# Edits to a minibinder against scallop OMA1

The target is the mitochondrial metalloendopeptidase OMA1 from Pectinidae.

Target sequence: MEQYKDSRLPATHPLYQPLLRVAKRLLIANQDLPILTELKWKLSIVEDSALNAFVLPTGHVFFTTAMLNLIENEDQLAVVFAHEMAHAVCSHAIETLSKSQFLDYCIIFFMTAIWTMIPSDGIAIITQYFMEKVMHYTFTLTFSRELEEEADVVGLEMAAKACYDVREGSVLWKRMMMVRDLTGAKGLEFTSTHPSNEHRVSTMEQLMPKVIDIRDKCDCPKLPDIDPRIRAKVIQKKVENVVIARKAGQNLALVPMVTSTGKIVQPQK

Starting binder: MPAHEIYERVEEVRQYIIDKYGADKLTSIANLENFAGGVLVIIFFGDGSYIYLPVYDEDDVDELYDMVDEALQ

The predicted pose of the binder on its target:
Amino acid sequence: MEQYKDSRLPATHPLYQPLLRVAKRLLIANQDLPILTELKWKLSIVEDSALNAFVLPTGHVFFTTAMLNLIENEDQLAVVFAHEMAHAVCSHAIETLSKSQFLDYCIIFFMTAIWTMIPSDGIAIITQYFMEKVMHYTFTLTFSRELEEEADVVGLEMAAKACYDVREGSVLWKRMMMVRDLTGAKGLEFTSTHPSNEHRVSTMEQLMPKVIDIRDKCDCPKLPDIDPRIRAKVIQKKVENVVIARKAGQNLALVPMVTSTGKIVQPQK
Amino acid sequence: MPAHEIYERVEEVRQYIIDKYGADKLTSIANLENFAGGVLVIIFFGDGSYIYLPVYDEDDVDELYDMVDEALQ
Repeated sequence: MEQYKDSRLPATHPLYQPLLRVAKRLLIANQDLPILTELKWKLSIVEDSALNAFVLPTGHVFFTTAMLNLIENEDQLAVVFAHEMAHAVCSHAIETLSKSQFLDYCIIFFMTAIWTMIPSDGIAIITQYFMEKVMHYTFTLTFSRELEEEADVVGLEMAAKACYDVREGSVLWKRMMMVRDLTGAKGLEFTSTHPSNEHRVSTMEQLMPKVIDIRDKCDCPKLPDIDPRIRAKVIQKKVENVVIARKAGQNLALVPMVTSTGKIVQPQK
Repeated sequence: MPAHEIYERVEEVRQYIIDKYGADKLTSIANLENFAGGVLVIIFFGDGSYIYLPVYDEDDVDELYDMVDEALQ
């Protein structure tokens, strides 16, 4: 049985609509990347409190409900989606797995299929079992910082070509780091499988002028006048102060909180 | 219609374009499997234009052929 098979949202669930909209727009805007058309893209939403998104080498992208609840808008969704597409486009799962024991599983799988000489029904069963193992291993896969930086570059360029507000990528990263800081990394499987730190936020900010220039060259609508990173910096500073105060034993009455579904909320005055 | 059957029909459409209009008229075909059991098909033409259609059944495949002919006539 697949680890997430019973927790997948049904195909009719309304949460799929923003994902399908974003995926379609990314695919259309990036037709100059022929690898995007070689994959059979597929989307699944998994009901899970872990903040995670990942992609199988086949182009099957997964989002947890907690991750979707953290995402505030389609620009943030597009940056995450494009980041995962970039991992598939750049073959990062294959590259990482070639340095591990996963290649041994692939060899055993192919040798088993050859030895059994199974007709189409038996091949489907073996393929399903193999894909379940690939999904489990990919879900726990940790990419190097260099591969994450490559996925950031490629993913931001893809989102920019699709005319998304790529500044929202920095906002989303800050939001994930705030969840990490407020919860002590509990439930942050995305940052465990896609290692992140303040270096990646800084690298993303360094890329931002180039990526905005790419967007400008695509005849995109004008970026919103209010830069979303300004508000995100204010909230990030509040969270940093709360973490410092907690280490000093202070009790703070107005503390940003993380809900059980991953949302960051401010207490009301 | 299962997704694998839709993919087979899309490959027939690819070959139809190549045979009737020429390989230079087709850049690529992107696919996005829809959770409702269909496939969003996006066809990119050589001139940079594109069409798209969610494909669920044979009527949608027939419409895809019609849209291709209209685009390339």

All structures and binding effects described here are computed predictions, and none has been measured.

## Round 1: T27R + F35Y

The way I see it, T27R + F35Y is a large gain for predicted binding. On the binder's first strand, T27 has no lasting contact, whereas the longer arginine reaches target Q31, lies against it and makes a hydrogen bond. In the loop after that strand, Y35 rests on target L20 just as the phenylalanine does. The new contact makes arginine the more tempting explanation, but the edits arrive together and I cannot separate them. This variant becomes the parent, the design on which further edits are made.

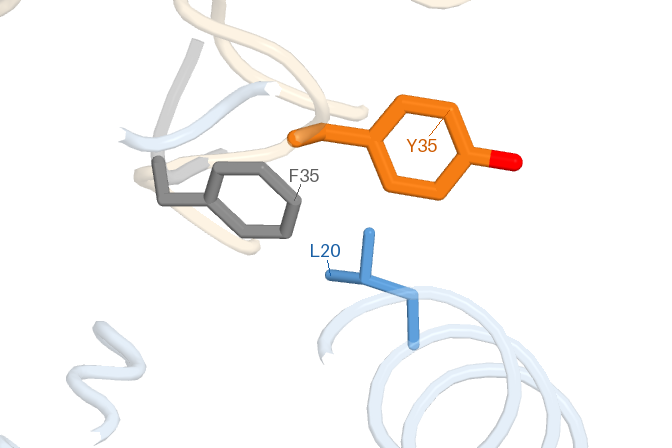
F35Y beside target L20, with the old binder laid onto the new pose; the old side chain is gray, the new one orange and the target blue. In every panel, a dashed line is a polar contact in that particular model; the text goes by what most predictions agree on, which may be fewer bonds.

## Round 2: A30V + N31G + L32F + E33Q

Following A30V + N31G + L32F + E33Q, the binder is predicted to bind more weakly. In the parent, N31 and E33 make backbone hydrogen bonds to target W41, pairing strand with strand. Binder L32 sits among target L20, A23, W41 and L43, while A30 touches target T37 and E33 forms a salt bridge with target K42.

The variant docks elsewhere, with F32 against target R175, V179 and L182, and the G31 backbone bonded to target S260. Bulkier side chains, a flexible glycine and a lost charge could each undermine the original pairing. The parent stays.

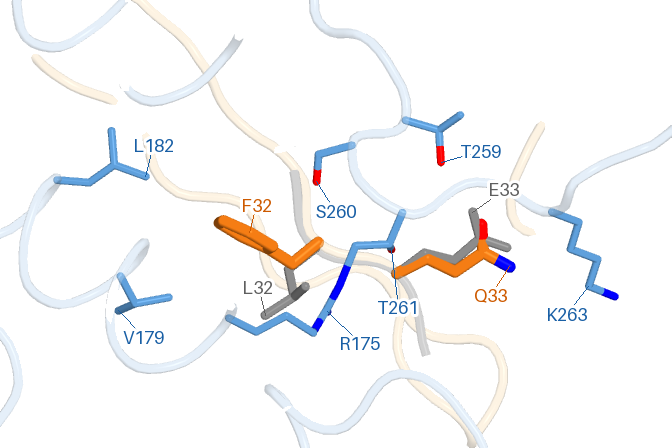
L32F and E33Q with target R175, V179, L182, T259, S260, T261 and K263, the old binder laid onto the new pose.

## Round 3: A30L + L40F

Applied to the parent, A30L + L40F strongly disfavors modelled binding. Binder A30 normally lies against target T37, and L40, on the second strand, against target K24. With both enlarged, the binder has no reliable placement. I suspect crowding, though there are no trustworthy new contacts to confirm it. Neither edit is kept.

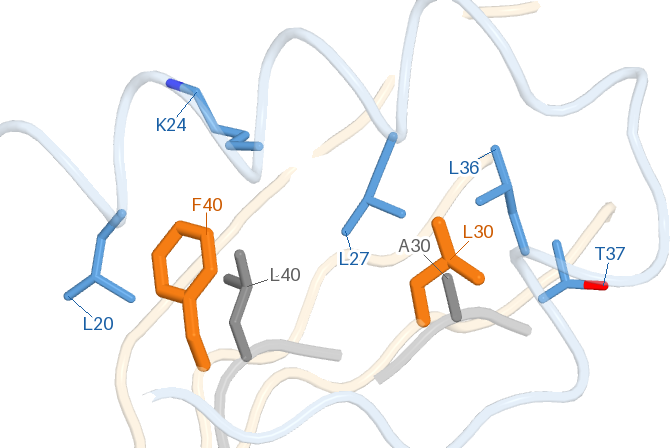
A30L and L40F with target L20, K24, L27, L36 and T37.

## Round 4: Y50N

With Y50N, I expect a poorer binder than the parent. Y50, on the third strand, lays its ring against target I28, which the asparagine only grazes. A short polar amide is probably a poor cover for that hydrophobic side chain, and the tyrosine stays.

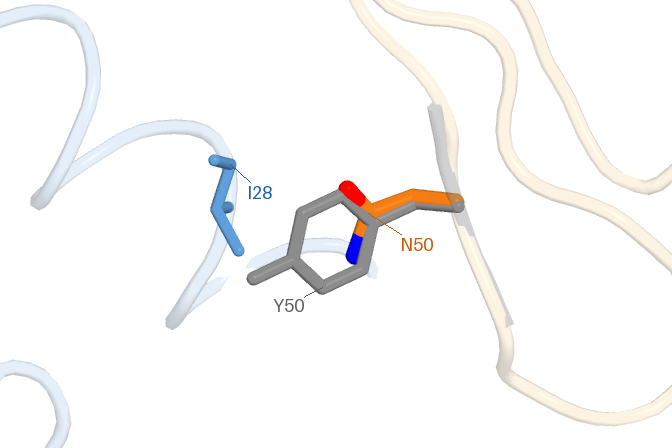
Y50N beside target I28.

## Round 5: Y52D

Here Y52D raises predicted binding. Further along the third strand, Y52 leans on target K24, and the aspartate replaces that packing with a salt bridge. The lysine appears to gain more from an opposite charge at its tip than from a ring alongside it. D52 goes into the parent.

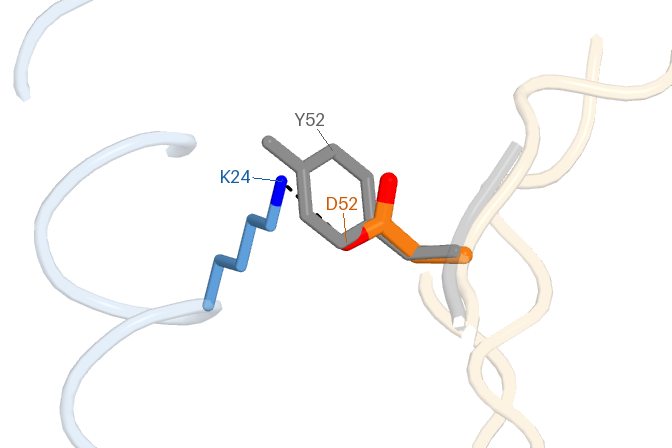
Y52D beside target K24.

## Round 6: I29A

As I read it, I29A is a loss for computed binding. Both side chains merely brush target T37, so direct contact explains little. However, the salt bridge from binder E33 to target K42 disappears further along the same strand. Isoleucine suits a strand better than alanine and may help hold this one in position. The parent keeps I29.

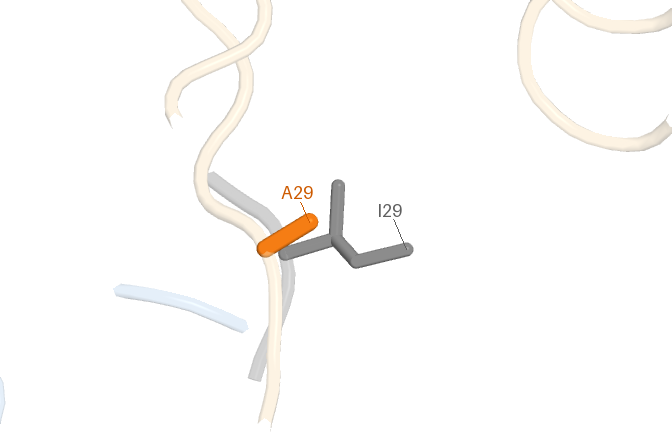
I29A, with no target residue near enough to draw.

## Round 7: R27H

After R27H, the binder is predicted to bind about as strongly as before. The arginine's hydrogen bond to target Q31 is gone, and histidine hardly reaches that residue. The bond therefore seems dispensable, which is a reason not to credit it with the gain in round 1. The parent is unchanged.

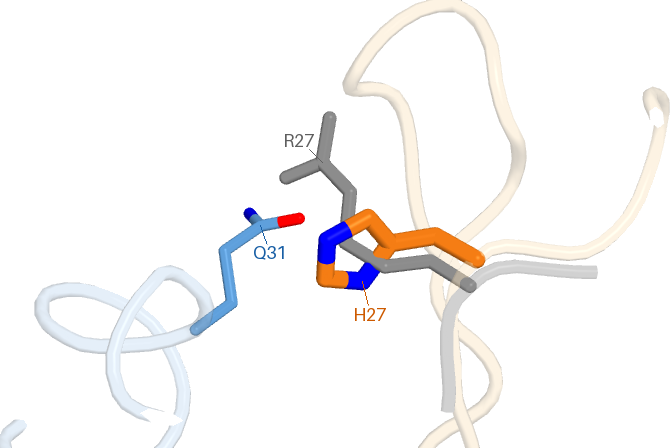
R27H beside target Q31.

## Round 8: R27H + N31Q + Y35P + D52E

Made on the parent, R27H + N31Q + Y35P + D52E favors predicted binding. Y35 has no persistent contact in this parent, but proline settles against target A11, Y16 and L20, and neighboring binder A36 now meets target A11. Binder Q31 keeps the backbone bond to target W41, E52 keeps the salt bridge to target K24, and H27 again only skims target Q31. Binder E33 loses its salt bridge to target K42, and I42 its contact with target L27.

My inference is that proline shapes the loop to fit a hydrophobic patch, although this round does not isolate it. All four edits are carried forward.

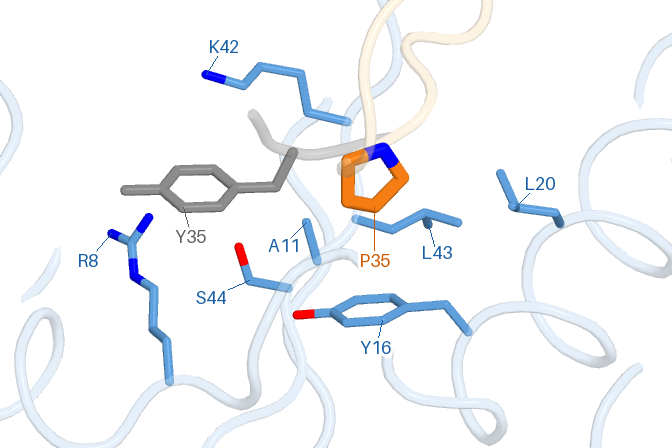
Y35P with target R8, A11, Y16, L20, K42, L43 and S44.

## Round 9: Y50I + E52N

With Y50I + E52N, the binder is expected to be on par with the parent. I50 makes only glancing contact with target I28 and Q31, and N52 holds target K24 by a hydrogen bond in place of the salt bridge. Both look like concessions, but binder I42 regains target L27, which may compensate. The edits are not kept.

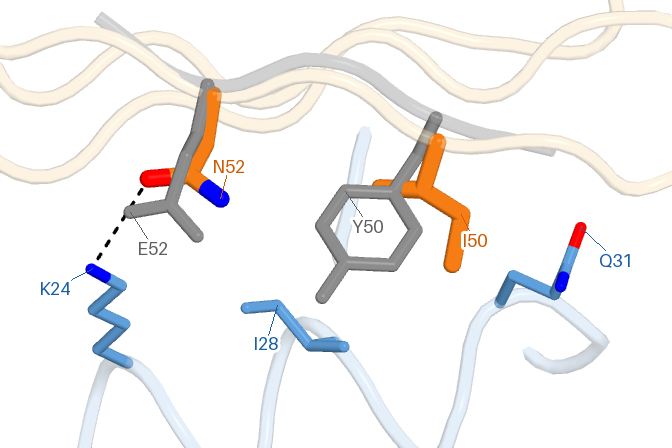
Y50I and E52N with target K24, I28 and Q31.

## Round 10: P35L + L40Q

Here P35L + L40Q lowers modelled binding. L35 still touches target A11 and Y16 but trades target L20 for K42 and L43, and binder A36 comes off target A11. Q40 still lies on target K24, now as a polar side chain. Binder E33 recovers its salt bridge and I42 its contact with target L27, yet that is not enough. The cost could lie in a looser loop, a less hydrophobic second strand or both. The parent stands.

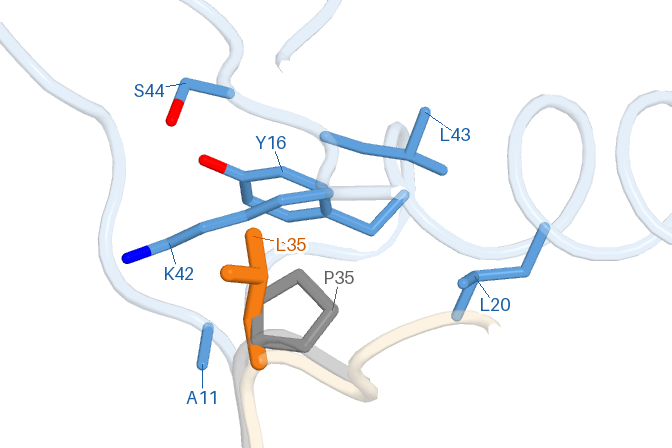
P35L with target A11, Y16, L20, K42, L43 and S44.

## Round 11: A30V + L32E + I42V + E52D

To my eye, A30V + L32E + I42V + E52D is a large loss for predicted binding. No convincing complex forms, so I reason from the parent. L32E would put a carboxylate among target L20, A23, W41 and L43, a costly place to bury charge. I42V also shortens a side chain resting on target I28, and A30V adds bulk at target T37. Aspartate at binder position 52 has already paired well with target K24. I suspect L32E most, without proof, and all four are dropped.

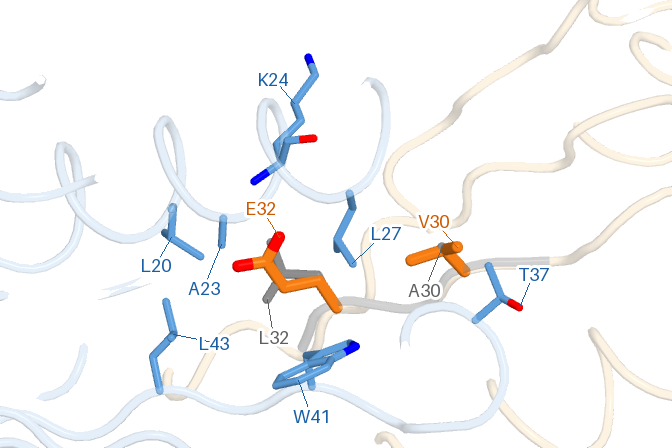
L32E and A30V with target L20, A23, K24, L27, T37, W41 and L43, the variant laid onto the parent's pose.

## Round 12: Q31N + G46S

Following Q31N + G46S, computed binding is about as strong as before. Binder residue 31 bonds to target W41 through its backbone, which may be why either amide serves. Loop position 46 has no lasting target contact as glycine or serine. Binder L32 slips off target L43 at no evident cost. The parent remains.

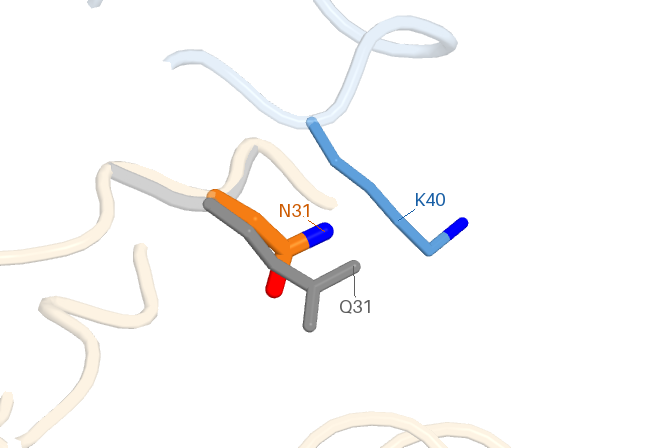
Binder Q31N beside target K40.

## Round 13: Y7Q + L32A + E33Y + I42R

Applied to the parent, Y7Q + L32A + E33Y + I42R heavily disfavors predicted binding. The variant cannot be placed with any confidence, and each edit disturbs a parent contact. Y7Q removes the first helix's ring from target K40, L32A would leave the hydrophobic pocket largely empty, E33Y removes the negative charge beside target K42, and I42R brings a charge to target I28. Any of these could contribute, and none is kept.

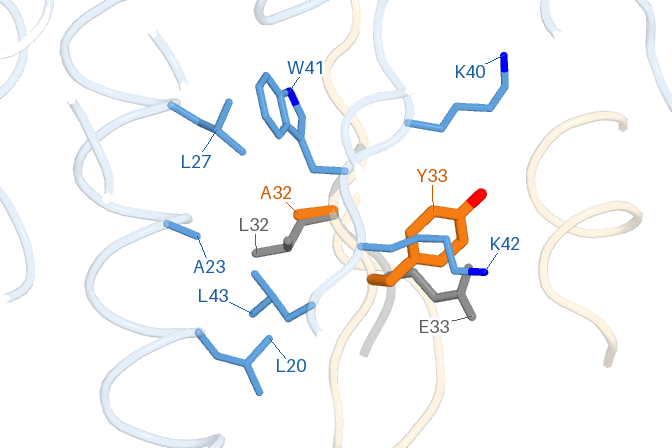
L32A and E33Y with target L20, A23, L27, K40, W41, K42 and L43, the variant laid onto the parent's pose.

## Round 14: P2S + V13I + R14K + A71K

P2S + V13I + R14K + A71K gives a binder predicted to be level with the parent. These positions lie in the N-terminal loop and the two helices, and none engages the target steadily before or after, which fits the outcome. The edits are set aside.

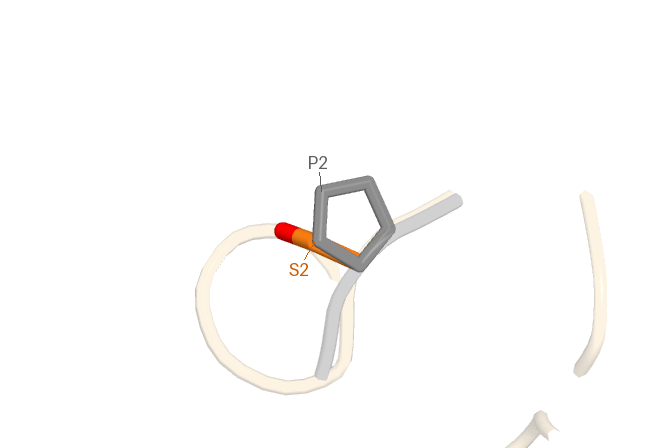
P2S, with no target residue within drawing range.

## Round 15: I18V + V61L

Here I18V + V61L keeps modelled binding roughly steady. Both are conservative hydrophobic swaps, one in each binder helix, and neither the old nor the new side chains hold a target contact. The parent is retained.

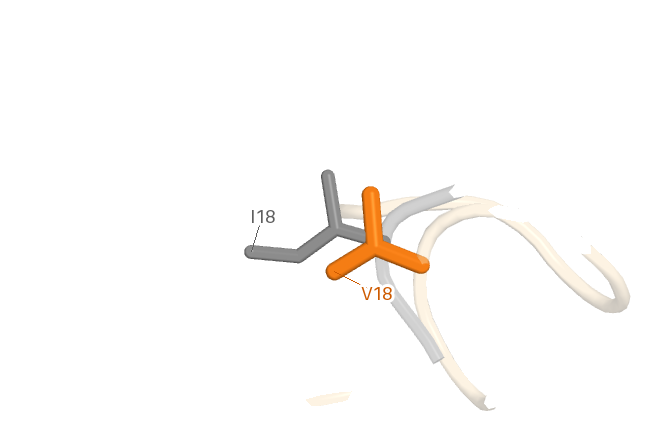
I18V, with no target residue close enough to show.

## The best design and what the target wants

The best design comes from round 8. It differs from the start by T27H + N31Q + F35P + Y52E and is predicted to bind far better, with a confidently modelled interface.

Final binder: MPAHEIYERVEEVRQYIIDKYGADKLHSIAQLENPAGGVLVIIFFGDGSYIELPVYDEDDVDELYDMVDEALQ

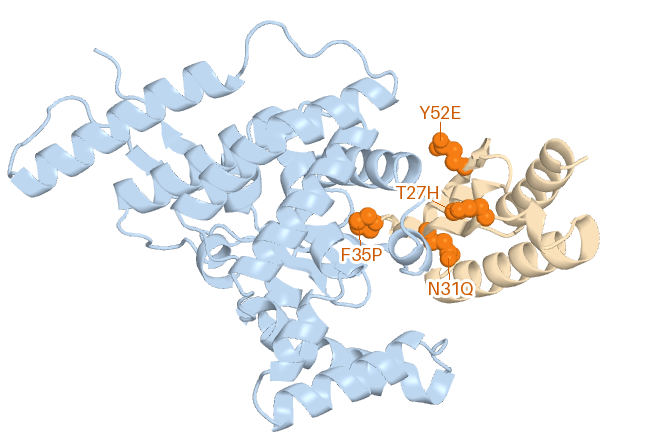
The whole final complex, with the target pale blue, the binder pale orange and the side chains that differ from the start as orange spheres.

The predictions favor a binder whose first strand pairs with target W41 through the backbone at positions 31 and 33, with leucine at 32 filling the pocket between target L20, A23, W41 and L43. Small binder residues, S28 and A30, lie against target T37, and isoleucine does better than alanine at 29. Binder I42, F44 and Y50 give target I28 a hydrophobic cover, while Y7 rests on target K40.

Target K24 is well served by binder L40 and an acidic residue at 52, though asparagine there is tolerated alongside Y50I. The best design also has proline at 35, against target A11, Y16 and L20. Binder position 27 accepts arginine or histidine, and 31 either amide.

The predictions argue against asparagine at binder position 50 and, on the evidence of combined edits only, against extra bulk at 30, replacing L32 or L40, and shrinking or charging I42.